# Side-chain swaps in a minibinder against a gamma-glutamylcyclotransferase family protein

The starting design is a 65-residue minibinder that lays its β-strands against helices of the target, a gamma-glutamylcyclotransferase family protein.

Target: MRFYLAYGSNVSIARLGQRIAVAREWVNALIVDRRLAFHKIGQDGSGKCDIPVHAGGVVHGVVYRLPADSLAVLDRIEGVGAGYRRKTLRVRLESGEEVSAETYVATAVDPRRRPFSWYLRHVLEGARAAGFPATYIDALTAIESVRDPDAEREARELSIYHD

Starting binder: LPEAFDLYVRQPDGREVRRRARAAEVEEAFPNPAGDKAFLVFRGEPYRAMLDLRTRKAYTVDYDS

The predicted pose of the binder on its target:
Amino acid sequence: MRFYLAYGSNVSIARLGQRIAVAREWVNALIVDRRLAFHKIGQDGSGKCDIPVHAGGVVHGVVYRLPADSLAVLDRIEGVGAGYRRKTLRVRLESGEEVSAETYVATAVDPRRRPFSWYLRHVLEGARAAGFPATYIDALTAIESVRDPDAEREARELSIYHD
Amino acid sequence: LPEAFDLYVRQPDGREVRRRARAAEVEEAFPNPAGDKAFLVFRGEPYRAMLDLRTRKAYTVDYDS
């Protein structure tokens, strides 16, 4: 079993569970001295999540316990070597315990990129379901997003949620 | 894994183009826990796709942690 830190769209268990087996043990966590950004270059023209170093910043996330083979599958899904790399971070669990968790950080960034609105919806749904602080969620709702010109992709991505 | 399925490939101009794909083109398949989807790695192709086993449609996916 390995610890995996999610901080973006994979905070949504509804979304992550479409892709890999998710253990039932997961817990909220904080990552200090980093900030949430949407500057990772997406092949679709949008920006995806990253957590660049930022003194005094705090990122909210969830730590999952995953089988090692599930983490290997996630490496393939996340495109390790093609825009993300795996990194071990120290994170603080809501119990106060600090653990080492595997996560993904961007290797190709463009600060002018904006997330598609459906991608931001995944981030928001995960944050709400995990019960992140209202001030953090308000900050997420204020992030500028752009509409995906592919309306069918947007519909497919959002079909896992009930409006 | 079904013998054949529809694969929708994202083109450089943003269009998705449908083609018929065969299971023999798939190098690795990773079923999800529910058994209704599979993540696909294709032989000799740089893209990855998520196959819906119920509809037999697969769409290429972007890396979006």
């Amino acid at each position: 079993m390995r610890f995996y830190l999610a901080y973006g769209s994979n905070v949504s268990i509804a979304r992550l569970g479409q892709r890999i087996a998710v253990a039932r043990e997961w817990v909220n966590a904080l990552i200090v001295d980093r900030r949430l950004a949407f500057h990772k270059i997406g092949q679709d023209g949008s920006g995806k999540c990253d957590i660049p170093v930022h003194a005094g910043g705090v990122v909210h996330g969830v730590v999952y316990r995953l089988p090692a083979d599930s983490l290997a599958v996630l490496d393939r899904i996340e495109g390790v070597g093609a825009g993300y790399r795996r990194k071990t971070l120290r994170v603080r669990l809501e119990s106060g315990e600090e653990v080492s968790a595997e996560t993904y950080v961007a290797t190709a960034v463009d600060p002018r990129r904006r997330p598609f609105s459906w991608y931001l919806r995944h981030v928001l749904e995960g944050a709400r379901a995990a019960g992140f602080p209202a001030t953090y969620i308000d900050a997420l709702t204020a992030i500028e997003s752009v509409r995906d010109p592919d309306a069918e992709r947007e519909a497919r991505e959002l079909s896992i949620y009930h409006d | 894994l079904p013998e054949a399925f529809d694969l929708y490939v994202r083109q450089p101009d943003g269009r998705e183009v449908r083609r018929r794909a065969r299971a023999a083109e798939v190098e690795e398949a990773f079923p999800n826990p529910a058994g209704d989807k599979a993540f696909l790695v294709f032989r000799g192709e740089p893209y990855r796709a998520m196959l819906d086993l119920r509809t037999r449609k697969a769409y290429t996916v972007d890396y979006d942690s």

On the binder's sheet, F30 and F39 cover target V73, R76 and I77, while E28 forms a salt bridge with target R76. The binder's tail, D62 to S65, makes backbone hydrogen bonds and places D64 against target R15 and R19. All structures and binding changes described here are computed, not measured. Each variant is made from, and compared with, the best design so far, called the parent.

## 1. F39L + R48G

F39L + R48G is predicted to diminish binding. In the parent, F39 rests on target R76 and I77, and R48 sits near the like-charged target R76. The variant cannot be placed reliably. Losing the aromatic ring or loosening the loop with glycine may outweigh any relief of repulsion.

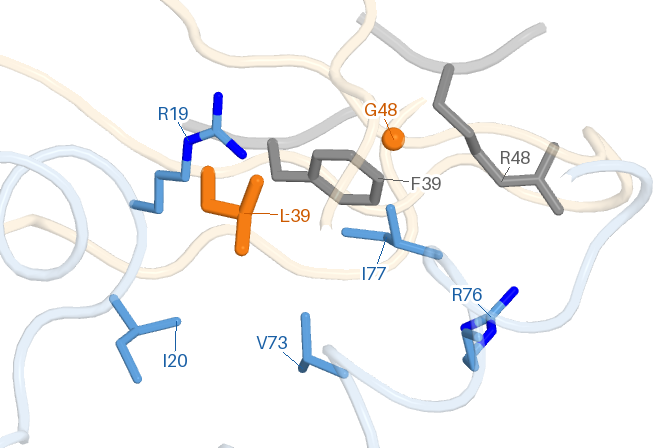
F39L + R48G near target V73, R76 and I77, with old side chains gray, new ones orange and target residues blue. Each close-up shows one of several predicted models, with close polar atoms joined by dashes; some don't hold up in repeat predictions, and the text doesn't count them.

## 2. V41R + D62E

With V41R + D62E, the modelled interaction gets weaker. Binder V41 grazes target R76, while D62 hydrogen-bonds to the backbone of target Q43 and D44. The new contacts are uncertain, but arginine could repel target R76, and the longer glutamate could overshoot those backbone partners.

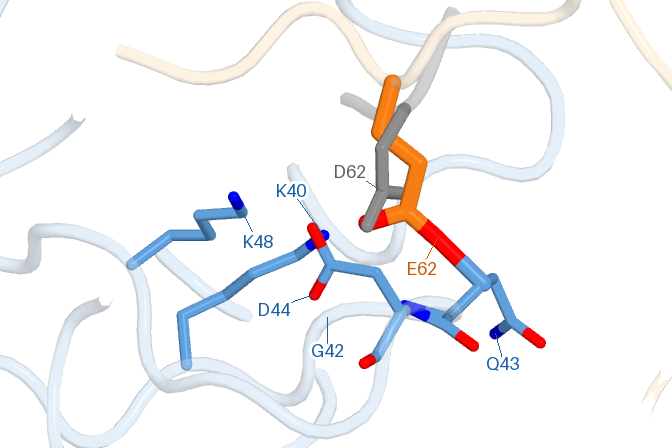
D62E beside target G42, Q43, D44 and K48.

## 3. R10Q + G14Y + D62I

Computed binding goes down with R10Q + G14Y + D62I. No dependable pose emerges. Glutamine lacks the charge for R10's salt bridge to target D150, tyrosine adds bulk near that same aspartate, and isoleucine's side chain cannot hydrogen-bond as D62 does. Any of these could contribute.

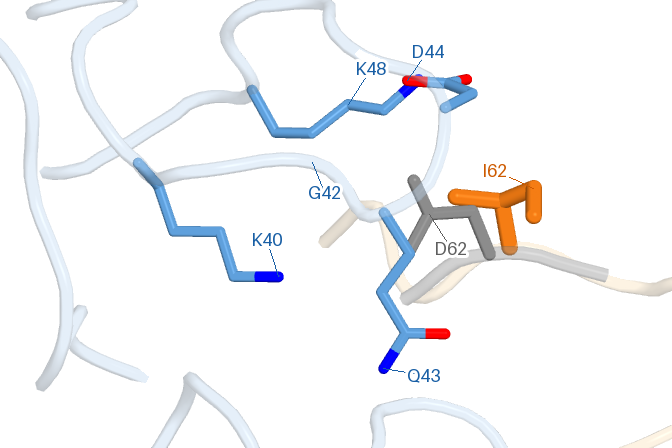
D62I beside target G42, Q43, D44 and K48.

## 4. F30Y + K37L + Y63F

F30Y + K37L + Y63F is predicted to boost binding and becomes the parent. Y30 keeps target V73 and also reaches target R76, while L37 leans on target Q18 as lysine did. F63 loses target Y84 but holds its other contacts. The wider reach of Y30, or one less positive charge facing an arginine-rich surface, may help, though no swap is tested alone.

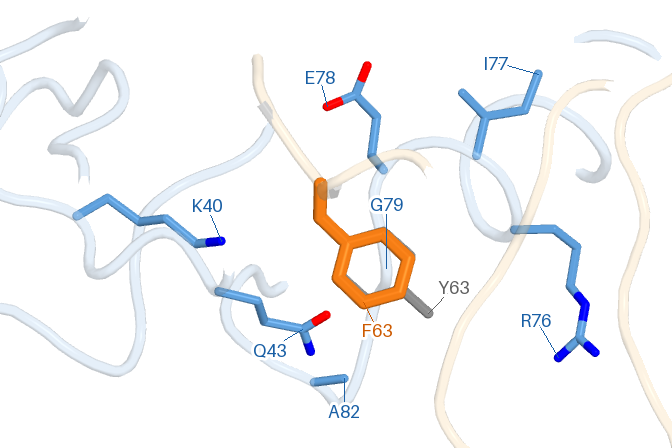
Y63F among target K40, E78, G79 and A82.

## 5. F39Y + L53V

The F39Y + L53V variant is less likely to bind, by the model. Y39 stays on target I77 and trades packing against target R76 for a hydrogen bond to its backbone. Binder position 53 makes no lasting contact either way, so the contacts offer no clear cause.

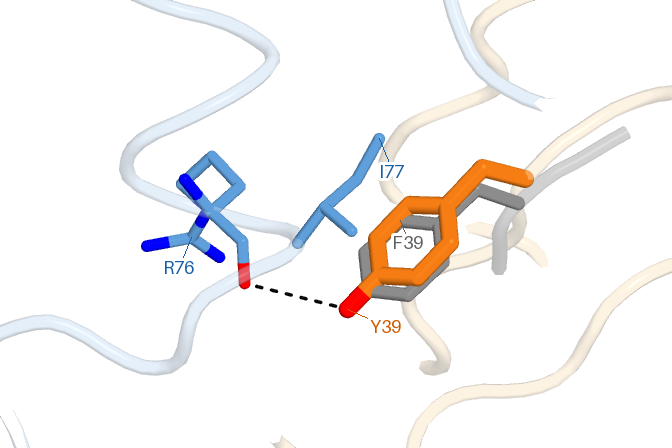
F39Y next to target R76 and I77.

## 6. E28L + Y30N

E28L + Y30N is expected to give a weaker binder. The swaps remove the acid paired with target R76 and the ring covering target V73 and R76. The resulting pose is uncertain, but losing both holds on this helix is a plausible cause.

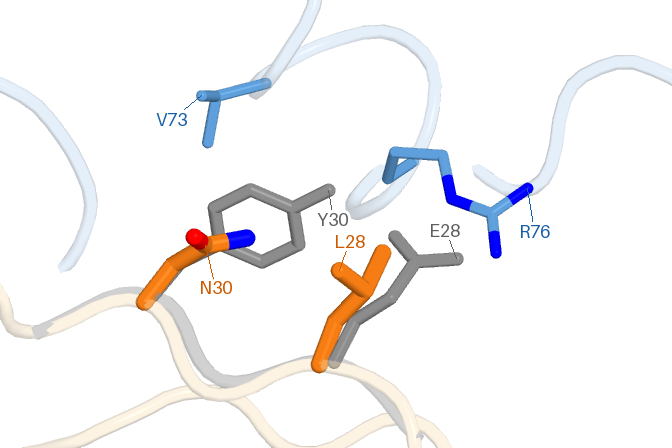
E28L + Y30N, overlaid on the parent's pose, with target V73 and R76.

## 7. R15S + F39Y + R48H

R15S + F39Y + R48H leaves computed binding essentially unchanged, and the parent stays. Binder position 15 has no persistent target contact. Y39 keeps target I77 but loses target R76, which H48 only brushes. Reduced repulsion at position 48 may offset the lost packing.

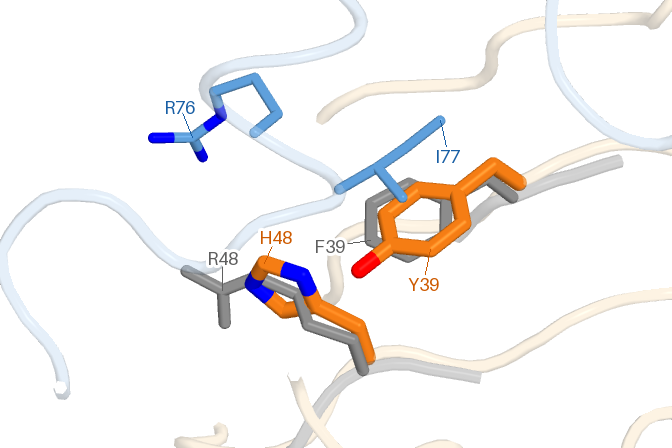
F39Y + R48H near target R76 and I77.

## 8. E28Y + L37S + S65H

The modelled interaction weakens with E28Y + L37S + S65H. H65 hydrogen-bonds to target Y4 amid several tyrosines, and Y28 reaches target V73 and the backbone of target R19. However, the salt bridges from E28 to target R76 and from E16 to target R156 disappear, and S37 scarcely meets target Q18. The new contacts apparently fail to repay these losses.

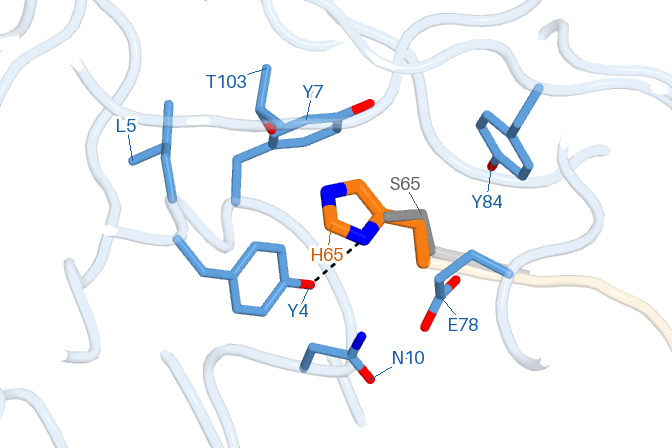
S65H among target Y4, Y7 and Y84.

## 9. Y30K + S65L

Y30K + S65L is predicted to diminish binding sharply. In the parent, Y30 lies on target V73 and R76, and the S65 backbone bonds to target S9 and E78. With no trustworthy pose, the causes are conjectural: lysine may repel target R76, and leucine may crowd the tail's site.

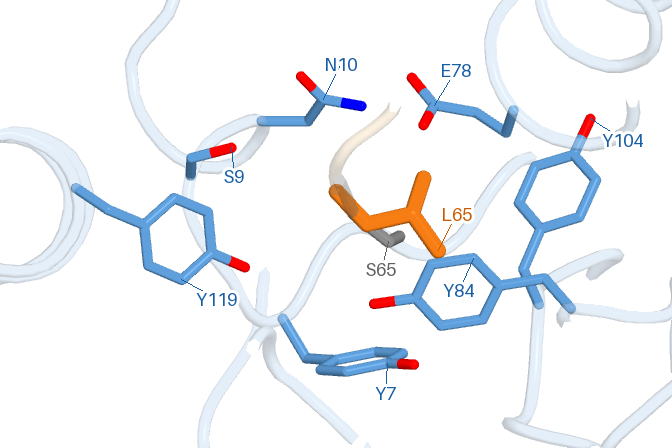
S65L near target S9, E78, Y84 and Y119.

## 10. E28M + F63V

Computed binding goes down steeply with E28M + F63V. Methionine cannot keep the salt bridge to target R76, and valine is probably too short to replace a ring spanning target E78, G79 and A82. How this variant sits is unresolved.

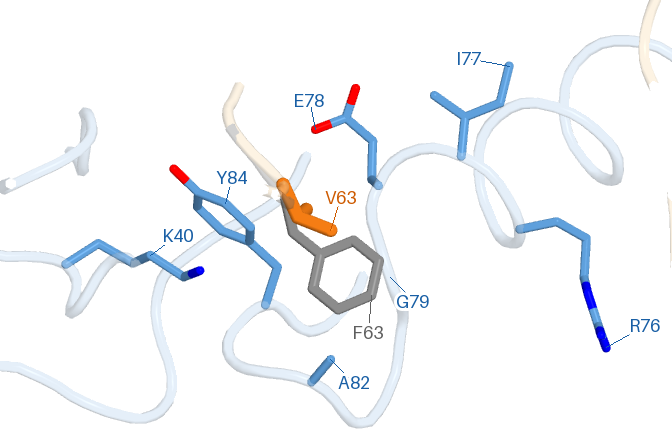
F63V near target E78, G79 and A82.

## 11. G35A + V41F

With G35A + V41F, the modelled interaction gets stronger, and both swaps carry forward. F41 lies against target R76, which valine hardly reached, and A35 skims target G17 and Q18. Binder N32 gains a hydrogen bond to the target G17 backbone, while P33 loses its packing and F39 leaves target R76. Aromatic rings pair well with arginine, though the loop adjustment may also contribute.

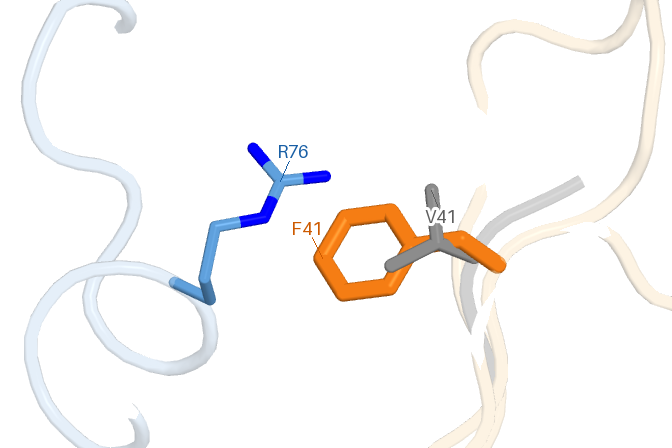
V41F beside target R76.

## 12. F39Y + R48H

F39Y + R48H makes the design more likely to bind, by the model, and gives the next parent. Y39 keeps target I77, H48 gives up arginine's hydrogen bond to target Q43, and S65 gains one to target E78. The same pair was neutral alongside R15S in variant 7. Perhaps F41 now covers target R76, leaving position 39 freer to change.

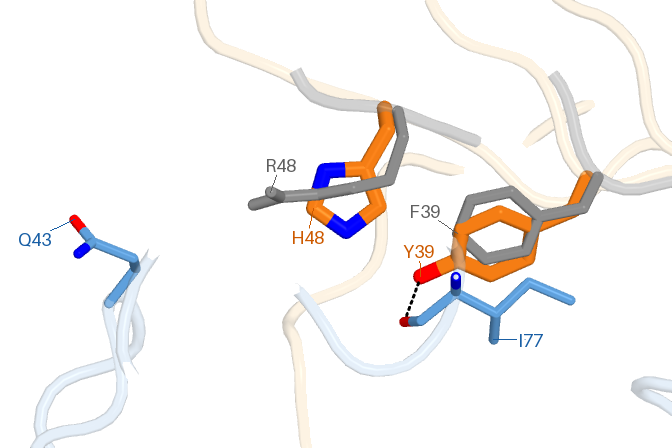
F39Y + R48H with target Q43 and I77.

## 13. R18H + A23L

R18H + A23L is expected to make a stronger binder, and both swaps are kept. Neither binder position touches the target consistently, before or after, and E16 loses its salt bridge to target R156. The contacts do not explain this gain.

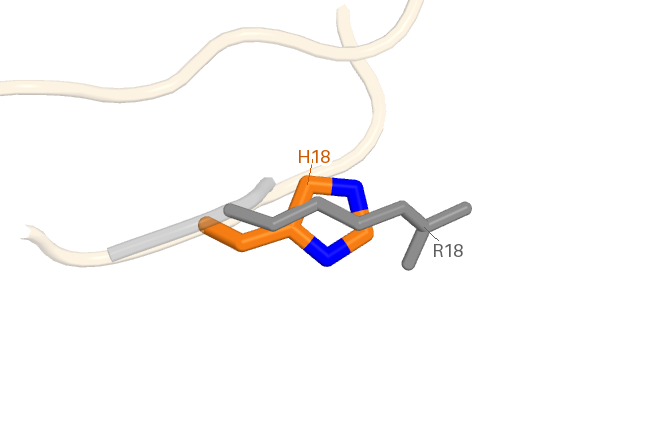
R18H on the binder, with no target residue near enough to draw.

## 14. Y59F + D64E

The modelled interaction gets much weaker with Y59F + D64E. F59 rests on target R156 as tyrosine did. E64 keeps the salt bridge to target R15 but exchanges target R19 for K48, and approaches the acidic target D44 and E157. This suggests that length matters at position 64 even when charge is preserved.

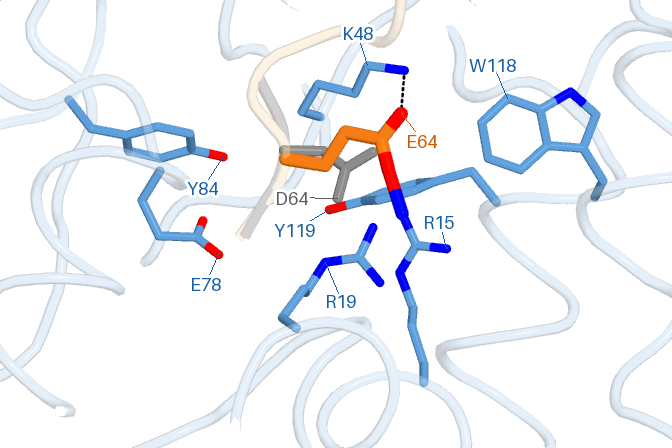
D64E among target R15, R19, K48 and Y119.

## 15. Y30D + D64L

The Y30D + D64L variant is far less likely to bind, by the model. D30 retains target V73 but loses target R76. L64 touches target R19 and I77 without aspartate's salt bridges, and F63 loses its backbone hydrogen bond to target K40. Both the missing ring and the missing tail charge probably matter.

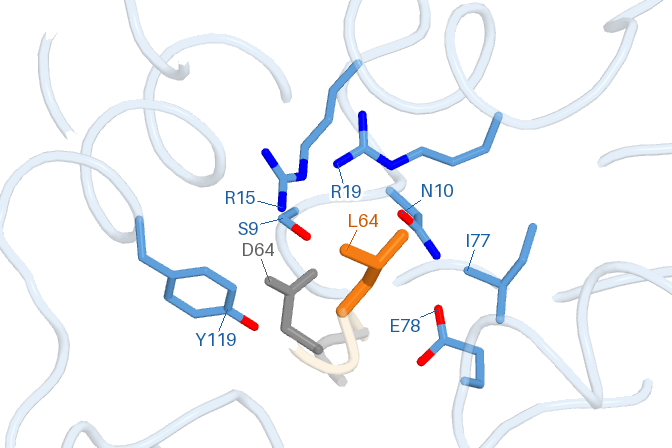
D64L near target R15, R19, I77 and Y119.

## 16. H48I + Y59E + D64W

H48I + Y59E + D64W is predicted to diminish binding greatly. I48 meets target I77, E59 gains a salt bridge to target R156, and W64 spreads across target S9, R15, R19, K48 and Y119. These additions seem unable to replace aspartate's charge pairing with target R15 and R19.

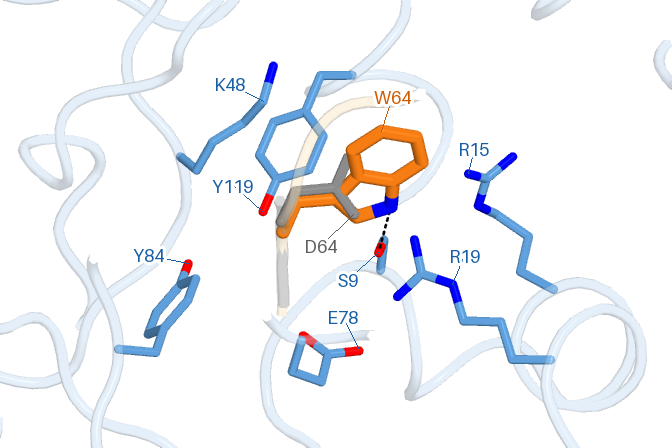
D64W among target S9, R15, R19, K48 and Y119.

## The final design and what the target favors

The best design is variant 13, which carries F30Y + K37L + Y63F, G35A + V41F, F39Y + R48H and R18H + A23L. Its interface is confidently modelled, and its predicted binding is far stronger than the starting design's.

Final binder: LPEAFDLYVRQPDGREVHRRARLAEVEEAYPNPAADLAYLFFRGEPYHAMLDLRTRKAYTVDFDS

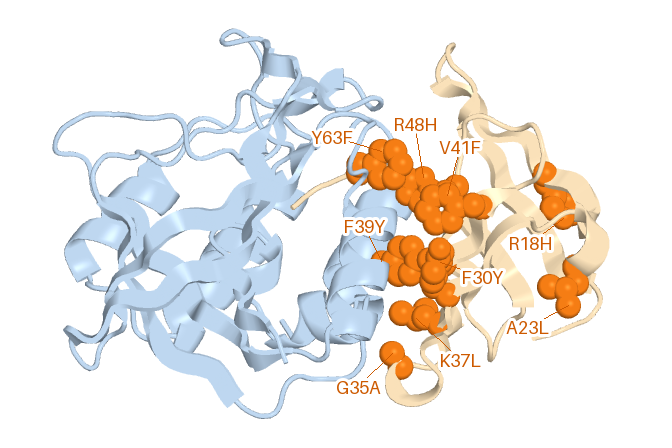
The final complex, with the target pale blue, the binder pale orange and side chains that differ from the start as orange spheres.

The predictions favor a tail with aspartate at 64, facing target R15 and R19. Every variant replacing it fares far worse, even with glutamate. They also favor aspartate at 62 for the backbone of target Q43 and D44, an aromatic ring at 63, and a small serine at 65 beside target S9 and E78.

On the sheet, the model prefers E28, Y30 and F41 around target R76, an aromatic residue at 39 over target I77, and N32 and L37 by target Q18. Because swaps come in groups, these individual preferences are inferences. The predictions argue against adding positive charge near target R76, replacing interface rings with smaller side chains, or trading the salt bridges of E28 and D64 for extra packing.